# Antibody Fv variants against a Gemella DUF2087 protein

The target is a DUF2087 domain-containing protein from Gemella.

Target sequence: MEEIKVKYFKEGKLMTIPKKEKNKISVLQLVLQMLKEKSLEFTEKELNEAIKEIYPDYSLIRRYLVDYKFLERDNYGKMYKIVGEKDE

Starting Fv, numbered sequentially along each chain: VH: QVQLVQSGAEVKKPGSSVKVSCKASGGFGASDAIHWVRQAPGQGLEWMGIINPLIGRNYYNQRFKGRVTITADESTSTAYMELSSLRSEDTAVYYCAREKLGGDSKGALDVWGQGTLVTVSS VL: DIVMTQTPLSLSVTPGQPASISCRSSQSLVYLDGKSSLHWYLQKPGQSPQLLIYEASSRASGVPDRFSGSGSGTDFTLKISRVEAEDVGVYYCMQGLHLPYTFGQGTKLEIK

Structure prediction before any mutation:
Amino acid sequence: MEEIKVKYFKEGKLMTIPKKEKNKISVLQLVLQMLKEKSLEFTEKELNEAIKEIYPDYSLIRRYLVDYKFLERDNYGKMYKIVGEKDE
Amino acid sequence: QVQLVQSGAEVKKPGSSVKVSCKASGGFGASDAIHWVRQAPGQGLEWMGIINPLIGRNYYNQRFKGRVTITADESTSTAYMELSSLRSEDTAVYYCAREKLGGDSKGALDVWGQGTLVTVSS
Amino acid sequence: DIVMTQTPLSLSVTPGQPASISCRSSQSLVYLDGKSSLHWYLQKPGQSPQLLIYEASSRASGVPDRFSGSGSGTDFTLKISRVEAEDVGVYYCMQGLHLPYTFGQGTKLEIK
Repeated sequence: MEEIKVKYFKEGKLMTIPKKEKNKISVLQLVLQMLKEKSLEFTEKELNEAIKEIYPDYSLIRRYLVDYKFLERDNYGKMYKIVGEKDE
Repeated sequence: QVQLVQSGAEVKKPGSSVKVSCKASGGFGASDAIHWVRQAPGQGLEWMGIINPLIGRNYYNQRFKGRVTITADESTSTAYMELSSLRSEDTAVYYCAREKLGGDSKGALDVWGQGTLVTVSS
Repeated sequence: DIVMTQTPLSLSVTPGQPASISCRSSQSLVYLDGKSSLHWYLQKPGQSPQLLIYEASSRASGVPDRFSGSGSGTDFTLKISRVEAEDVGVYYCMQGLHLPYTFGQGTKLEIK
């Protein structure tokens, strides 16, 4: 994680999205951790604003986070929940 | 190129548990999620749950809530499904299947194991 | 849970003739990228299911071009332009948009 952070982030902002999937997943995990520090649930507006502080194309990052099942999206309310902790 | 190889058939008594294994030959990919799907004799397909072995995320179909546990061992590239409190209605072929998360076929199960018959009888 | 409904449940076809299978979802399957998360599987006799069509219209690797998928949102169709003996089996649609993933009841294709 520290190697990925040094390579792809500058001053808490993501500079580029890696093309190699392993690196992309690591970057998305770091973004997820930054979002988790703010909340475990977001409206779409809140999520977009939080991601925009990290990367300008917030809709792309949001889609990746849903694509990799880091977030679940509610059909009706456009609410997003962070998934990644086991029920134990 | 990835193949999912499952453990052999089992015969179980009502009230017991079964644990079916699913090994990914060639290992789990960075974004490979393993799903479990069952099929009772002469019936359709029923989705049971998902795990991403690399990030430890689970989701279970609520109709199995409390009876199904899905786990993975990354060191052996093997996923497991355990179903407890077995009843005759749980007699089925149990499949594991791969979804490549973040890929071109979002939500699709593109590789399937050979299936494991679990028979529950007294 | 999203309910998936297939019609017909059984289909008997003369070799060389076309076949068509319908799948309807209780909710829209349109994903964030504008594509529909609707997938088709074929389970040949004695075999595991295999992916046939993904995202409504894209053929999986190795699938012959006589298979085509169409539709968007809630209404989807799988077509086989000319049925061959090897196409016998049960066809399932599945939504992959929301967990739990759900399947249609299946359509059994037989040769007359």

All structures and effects below come from a predictive model rather than measurement, and real binding may differ.

(1) The first variant combines VH Ser31Tyr in CDR-H1 with VL Tyr31Arg in CDR-L1. The serine hydrogen-bonds to target Glu21 and touches Tyr68, while the VL tyrosine lies against target Val66 and Asp67, bonding to the latter's side chain and backbone. Predicted affinity falls sharply, and the starting design remains the reference. The variant cannot be placed reliably on the target, so contacts offer no explanation, and neither mutation can be singled out.

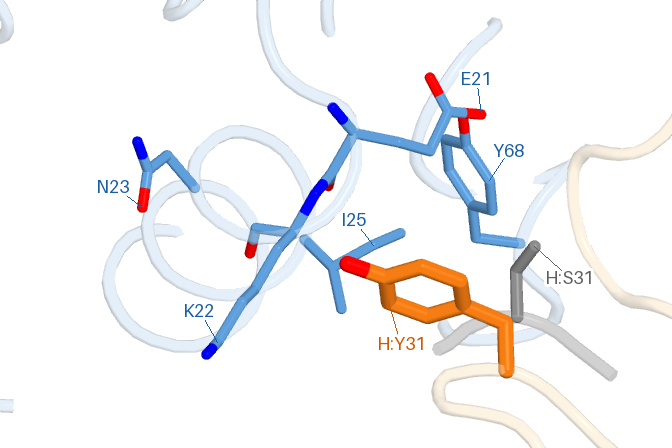
VH Ser31Tyr near target Glu21 and Tyr68, with the old side chain gray, the new one orange and target residues blue. Dashes in these pictures mark polar contacts in a single prediction; a bond that most other predictions lack is treated as absent in the text.

(2) VL His98Leu replaces a CDR-L3 histidine that touches and hydrogen-bonds to Asn75 in a target loop. The variant is a better predicted binder and becomes the reference. The leucine rests against target strand residue Glu72, and the backbones of VL Leu99 and VH Gly102 gain hydrogen bonds to target Glu72 and Asp67, respectively. Although CDR-L1 loses some packing, both CDR3 loops may now sit more favorably.

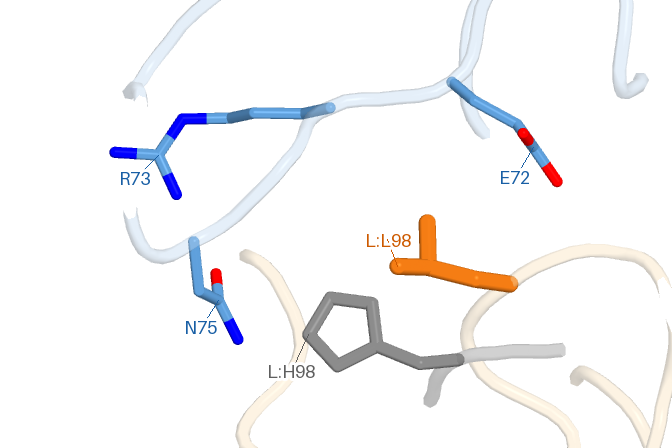
VL His98Leu with target Glu72, Arg73 and Asn75.

(3) VL Leu32Asp puts a charge in CDR-L1 where leucine lies against target Arg63, Val66 and Arg73. This variant is predicted to bind more weakly than the reference. The aspartate forms a salt bridge with Arg73 but gives up the leucine's packing, and the backbone bond between VH Gly102 and target Asp67 disappears. Despite the two arginines, the site seems to favor nonpolar contact, which valine and the aliphatic part of arginine can both supply.

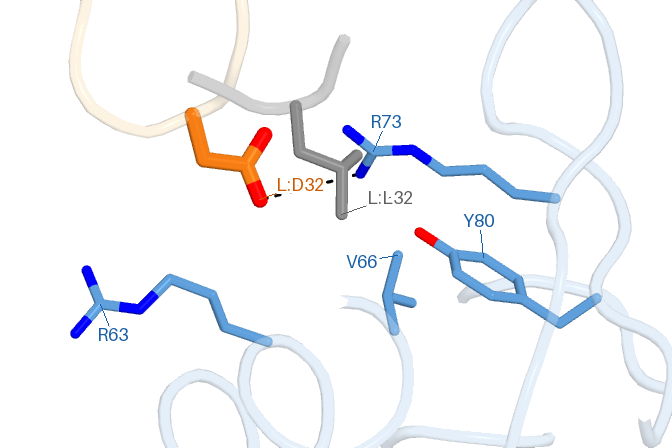
VL Leu32Asp among target Arg63, Val66, Arg73 and Tyr80.

(4) VL Leu99Trp enlarges a CDR-L3 residue that meets target Glu72 through packing and a backbone hydrogen bond. The mutation is predicted to be strongly deleterious and is not kept. Tryptophan contacts target Lys69 and Val83 instead, and neighboring VL Leu98 also loses Glu72. The bulky ring probably draws the loop away from that strand, a cost that new contacts elsewhere do not appear to repay.

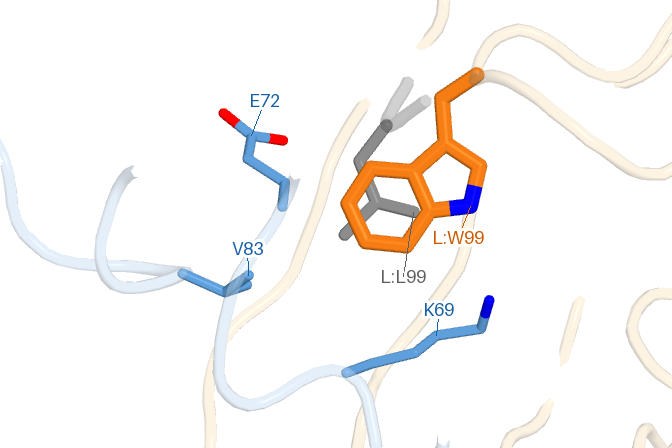
VL Leu99Trp with target Lys69, Glu72 and Val83.

(5) VH Ile55Ala in CDR-H2 is paired with VL Leu29Phe in CDR-L1. The isoleucine sits against target Phe70, whereas the leucine only grazes target Asn75. The pair scores below the reference. Alanine still reaches Phe70 and phenylalanine remains marginal at Asn75, so the contacts do not explain the decline. A smaller nonpolar surface at VH 55 or crowding within CDR-L1 could contribute.

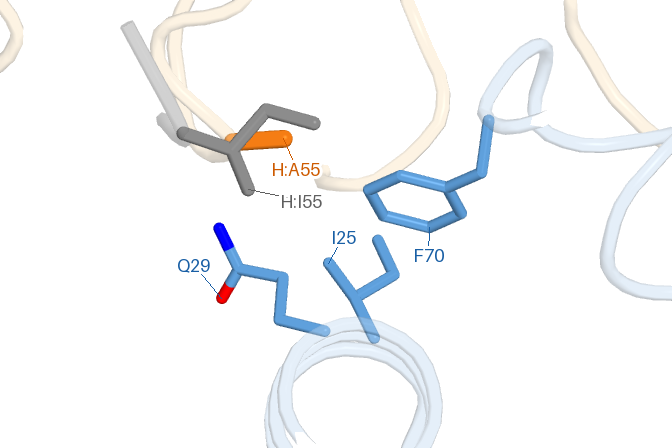
VH Ile55Ala beside target Ile25, Gln29 and Phe70.

(6) VH Ile50Val in CDR-H2 and VH Leu101Phe in CDR-H3 alter two residues that contact target Lys69, with the leucine also touching Tyr68. The result is a far poorer predicted binder, and the reference stands. No dependable model of the complex emerges. Shortening one neighbor of the lysine while enlarging another may spoil the fit around it, but the two effects cannot be separated.

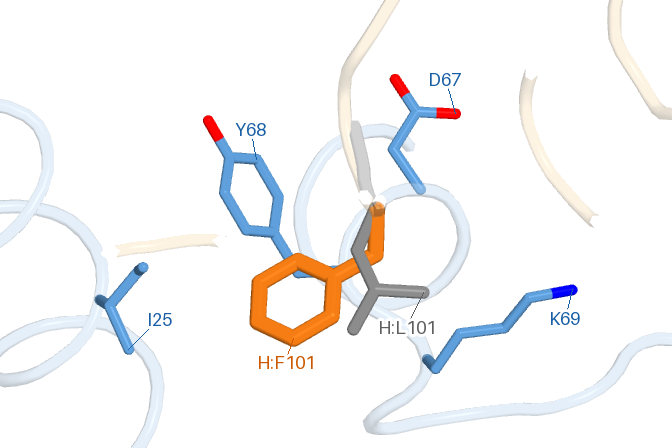
VH Leu101Phe with target Asp67, Tyr68 and Lys69.

(7) VH Ile50Gln and VL Leu99Arg introduce polar side chains where aliphatic ones meet target Lys69 and Glu72, respectively. Predicted affinity falls, and neither mutation is retained. The arginine makes a salt bridge with Glu72, but the glutamine scarcely reaches Lys69. Elsewhere, one salt bridge forms, another breaks, and VH Gly102 loses its bond to target Asp67. Lost packing plausibly outweighs the new charge pairing, though either mutation could be responsible.

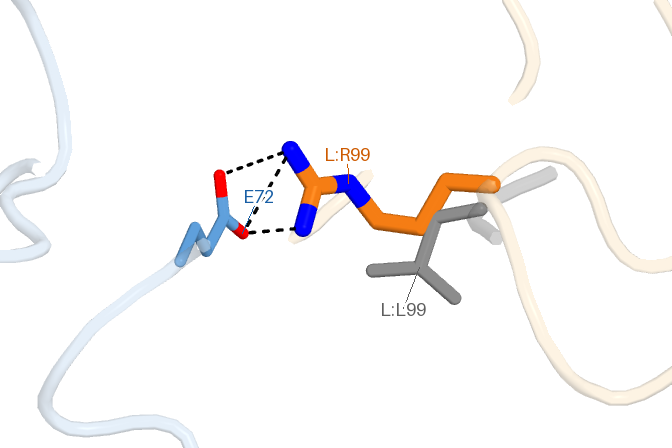
VL Leu99Arg beside target Glu72, with the previous binder superimposed on the new pose.

(8) VH Tyr59Met changes a CDR-H2 tyrosine that only brushes Gly84 in a target loop. The variant is predicted to bind more tightly and is the new reference, carrying VL Leu98 as well. Methionine settles against target Val83, with no other contact changes. Its flexible, nonpolar side chain probably reaches a hydrophobic surface that the rigid ring does not.

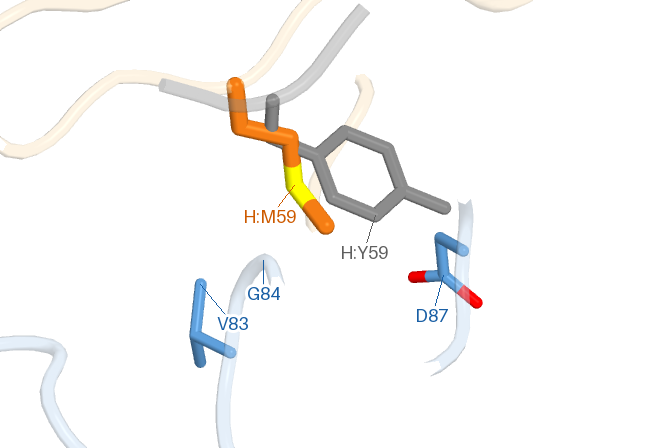
VH Tyr59Met near target Val83 and Gly84.

(9) VH Leu101Trp places a large aromatic ring where the CDR-H3 leucine lies against target Tyr68 and Lys69. It scores below the reference. Tryptophan keeps both contacts, and CDR-L1 gains some with target Asn75, but Lys69 loses its salt bridge to VH Glu99 and its packing with VH Ile50. The extra bulk likely separates the lysine from these partners.

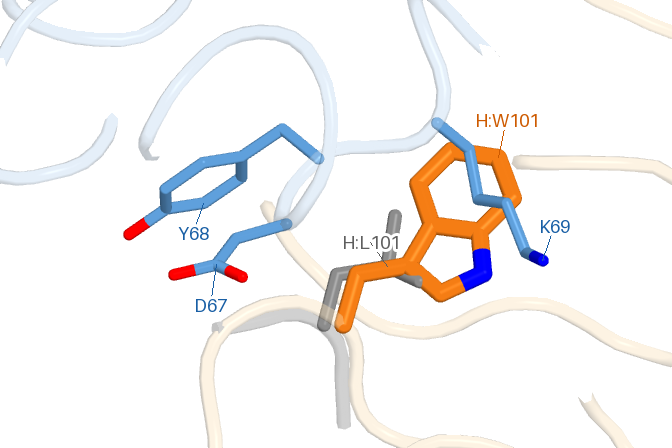
VH Leu101Trp with target Asp67, Tyr68 and Lys69.

(10) VL Leu98His restores the starting residue in place of the leucine that contacts target Glu72. The reversion is predicted to be deleterious, so leucine stays. Histidine again hydrogen-bonds to target Asn75, and VL Gln27 adds a bond to the same residue. Together with variant 2, this suggests that packing against Glu72 is worth more than bonding to a loop asparagine that water could also satisfy.

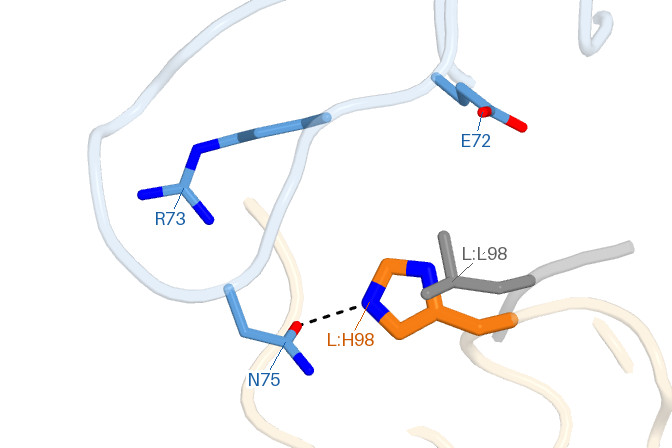
VL Leu98His with target Glu72, Arg73 and Asn75.

(11) VL Leu32Trp enlarges the CDR-L1 side chain that sits among target Arg63, Val66 and Arg73. The variant is predicted to bind much more weakly than the reference. Tryptophan retains these partners and adds target Arg62, while VH Lys106 loses its proximity to target Arg63 and Asp67. These changes do not account for so large a decline, although the ring may be too big to fit without strain.

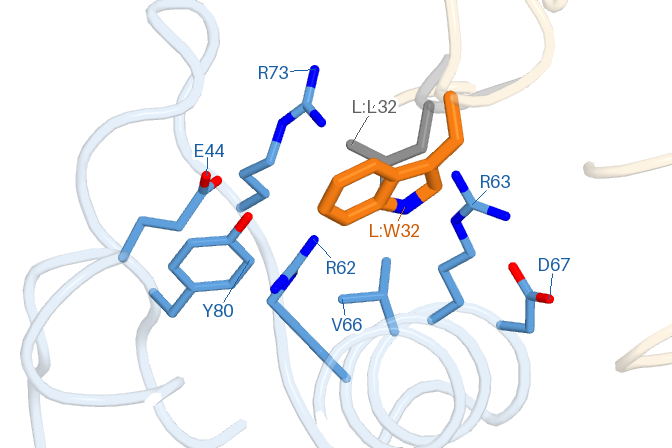
VL Leu32Trp among target Arg62, Arg63, Val66 and Arg73.

(12) VH Glu99Gln neutralizes the CDR-H3 glutamate that forms a salt bridge with target Lys69. Predicted affinity falls steeply, leaving the reference unchanged. Glutamine makes only glancing contact with the lysine, and the remaining contacts are preserved. Because the two side chains are nearly the same size, the negative charge is very likely what matters here.

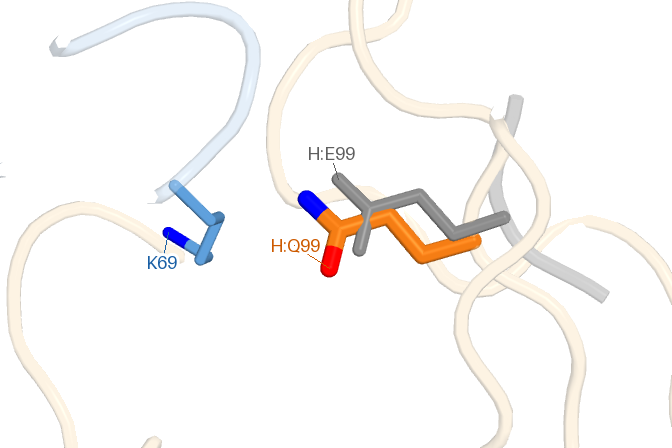
VH Glu99Gln beside target Lys69.

(13) VH Ser31Gly is combined with VL Ser37Leu. In the reference, the CDR-H1 serine rests against target Glu21 and Tyr68, while the CDR-L1 serine has no consistent target contact. The variant scores above the reference and replaces it, so both mutations carry forward. Glycine only skims target Glu21, Ile25 and Tyr68, the leucine makes no lasting contact, and VH Lys106 loses its packing with target Asp67. The contacts leave the gain unexplained. Glycine might ease the approach of CDR-H1, or leucine might support CDR-L1, but neither is tested alone.

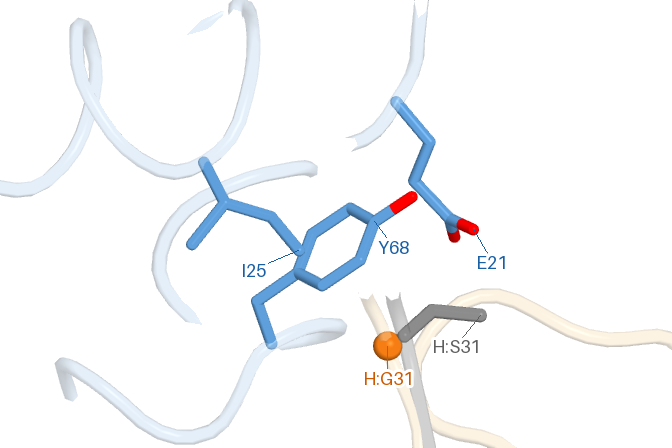
VH Ser31Gly near target Glu21, Ile25 and Tyr68.

(14) VH Gly31Lys adds a long, positive side chain where glycine lightly meets the target's helical residues Glu21, Ile25 and Tyr68. This is a poorer predicted binder, and glycine is retained. Lysine lies against Glu21 and Tyr68 and forms a salt bridge with the glutamate. However, VH Ala30 loses contact with target Glu21 and Lys22, and the CDR-H2 contacts rearrange. A long residue here seems to gain its interactions at its neighbors' expense.

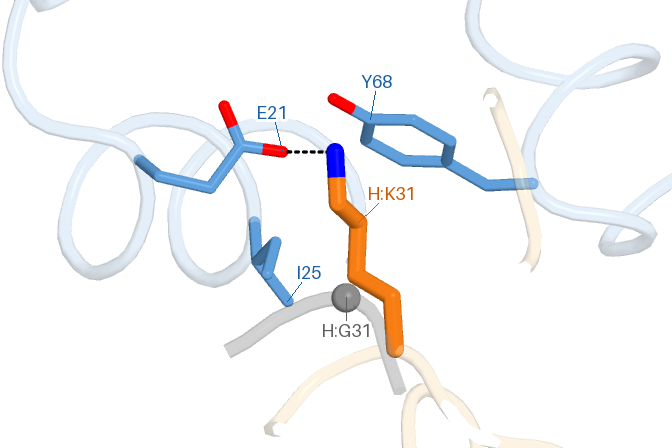
VH Gly31Lys near target Glu21, Ile25 and Tyr68.

(15) VH Lys106Tyr removes a CDR-H3 positive charge that lies close to the similarly charged target Arg63. The mutation is predicted to be neutral and is not adopted. Tyrosine contacts target Asp67 and Lys69 and hydrogen-bonds to the lysine, but VL Tyr31 loses its bond to the Asp67 backbone. The new contacts and any relief of repulsion may roughly cancel that loss.

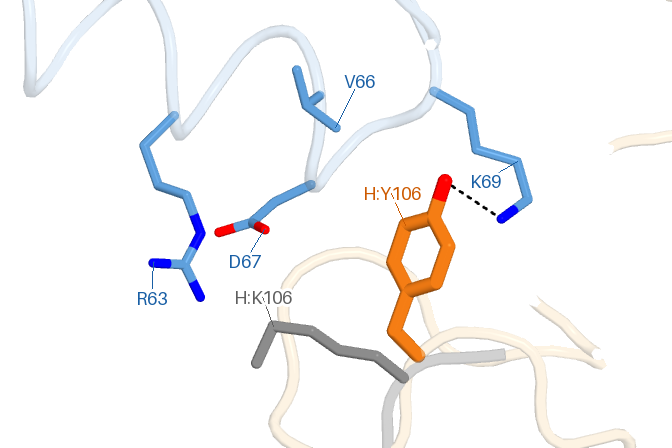
VH Lys106Tyr with target Arg63, Asp67 and Lys69.

(16) VH Arg57Leu replaces a CDR-H2 arginine that leans on target Phe70 and hydrogen-bonds to the backbone of Val83. Predicted affinity is essentially unchanged, and the reference keeps its arginine. Leucine contacts target Lys69 instead. Meanwhile, VH Ile55 trades target Gln29 for Tyr68, VH Met59 regains target Val83, and the VH Gly31 backbone bonds to target Glu21. These adjustments apparently make up for the arginine's contacts.

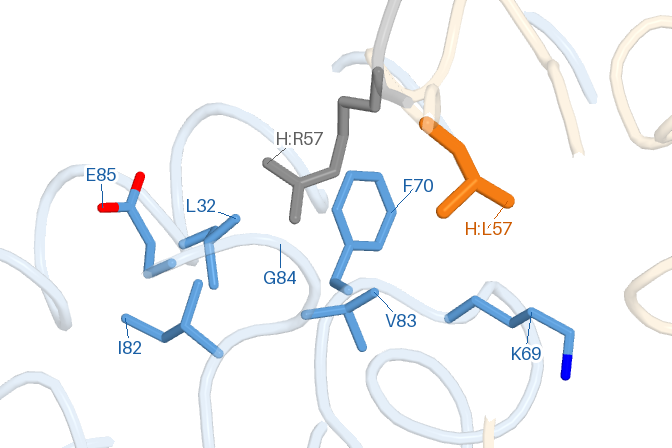
VH Arg57Leu with target Lys69, Phe70 and Val83.

(17) VH Gly56Asn in CDR-H2 accompanies VL Leu98Tyr in CDR-L3. The glycine has no persistent target contact, and the leucine lies against target Glu72. Together the mutations are predicted to be deleterious, and both are dropped. Asparagine likewise finds no stable partner. Tyrosine extends along target Arg73, Asp74 and Asn75, bonding to the backbone of the last two, while VL Tyr31 loses its bond to the target Asp67 backbone. A cost for leaving Glu72 would agree with variant 10, although replacing a flexible glycine may also contribute.

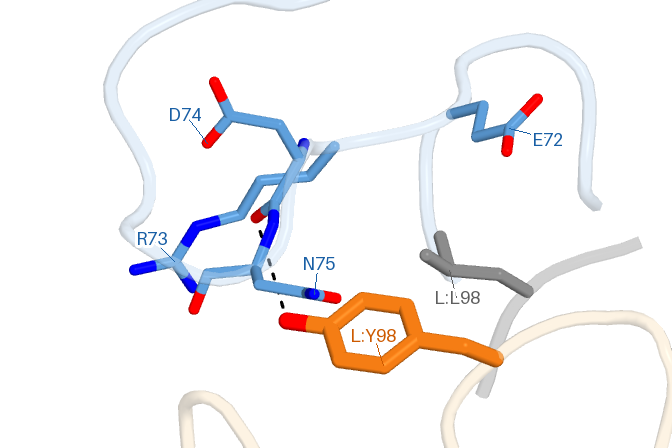
VL Leu98Tyr with target Glu72, Arg73, Asp74 and Asn75.

The best design overall is variant 13, which carries VH Ser31Gly, VH Tyr59Met, VL Ser37Leu and VL His98Leu. It is a far better predicted binder than the starting Fv, and its interface is modelled with confidence.

Final sequence: VH: QVQLVQSGAEVKKPGSSVKVSCKASGGFGAGDAIHWVRQAPGQGLEWMGIINPLIGRNMYNQRFKGRVTITADESTSTAYMELSSLRSEDTAVYYCAREKLGGDSKGALDVWGQGTLVTVSS VL: DIVMTQTPLSLSVTPGQPASISCRSSQSLVYLDGKSLLHWYLQKPGQSPQLLIYEASSRASGVPDRFSGSGSGTDFTLKISRVEAEDVGVYYCMQGLLLPYTFGQGTKLEIK

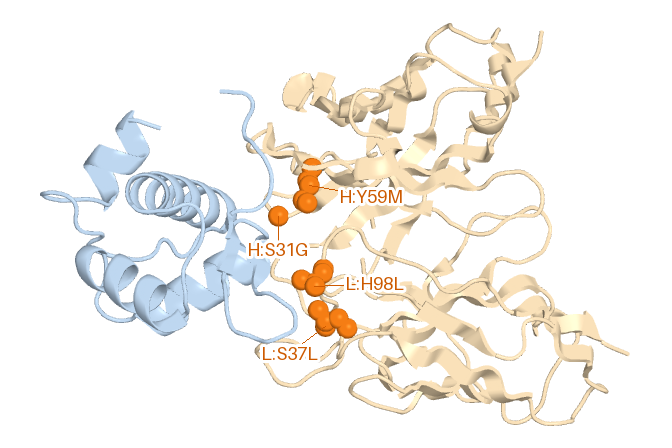
The whole final complex, with the target pale blue, the binder pale orange and side chains that differ from the start as orange spheres.

The predictions favor a binder organized around target Lys69, with a negative charge at VH 99, aliphatic packing from VH Ile50 and Leu101, and a hydrogen bond from VL Tyr101. Along the adjacent target helix, VL Tyr31 bonds to Asp67, VL Asp33 pairs with Arg63, and VL Leu32 covers Arg63 and Val66 while reaching strand residue Arg73. Of these three, only VL 32 is varied alone, and leucine scores above both aspartate and tryptophan. Leucines at VL 98 and 99 suit target Glu72, and methionine at VH 59 is preferred to tyrosine near target Val83. A small residue appears best at VH 31, whereas VH 57 and 106 tolerate the replacements tried.

The predictions disfavor neutralizing VH Glu99, placing tryptophan at VL 32, VL 99 or VH 101, and trading well-fitted nonpolar contact for an added salt bridge or hydrogen bond.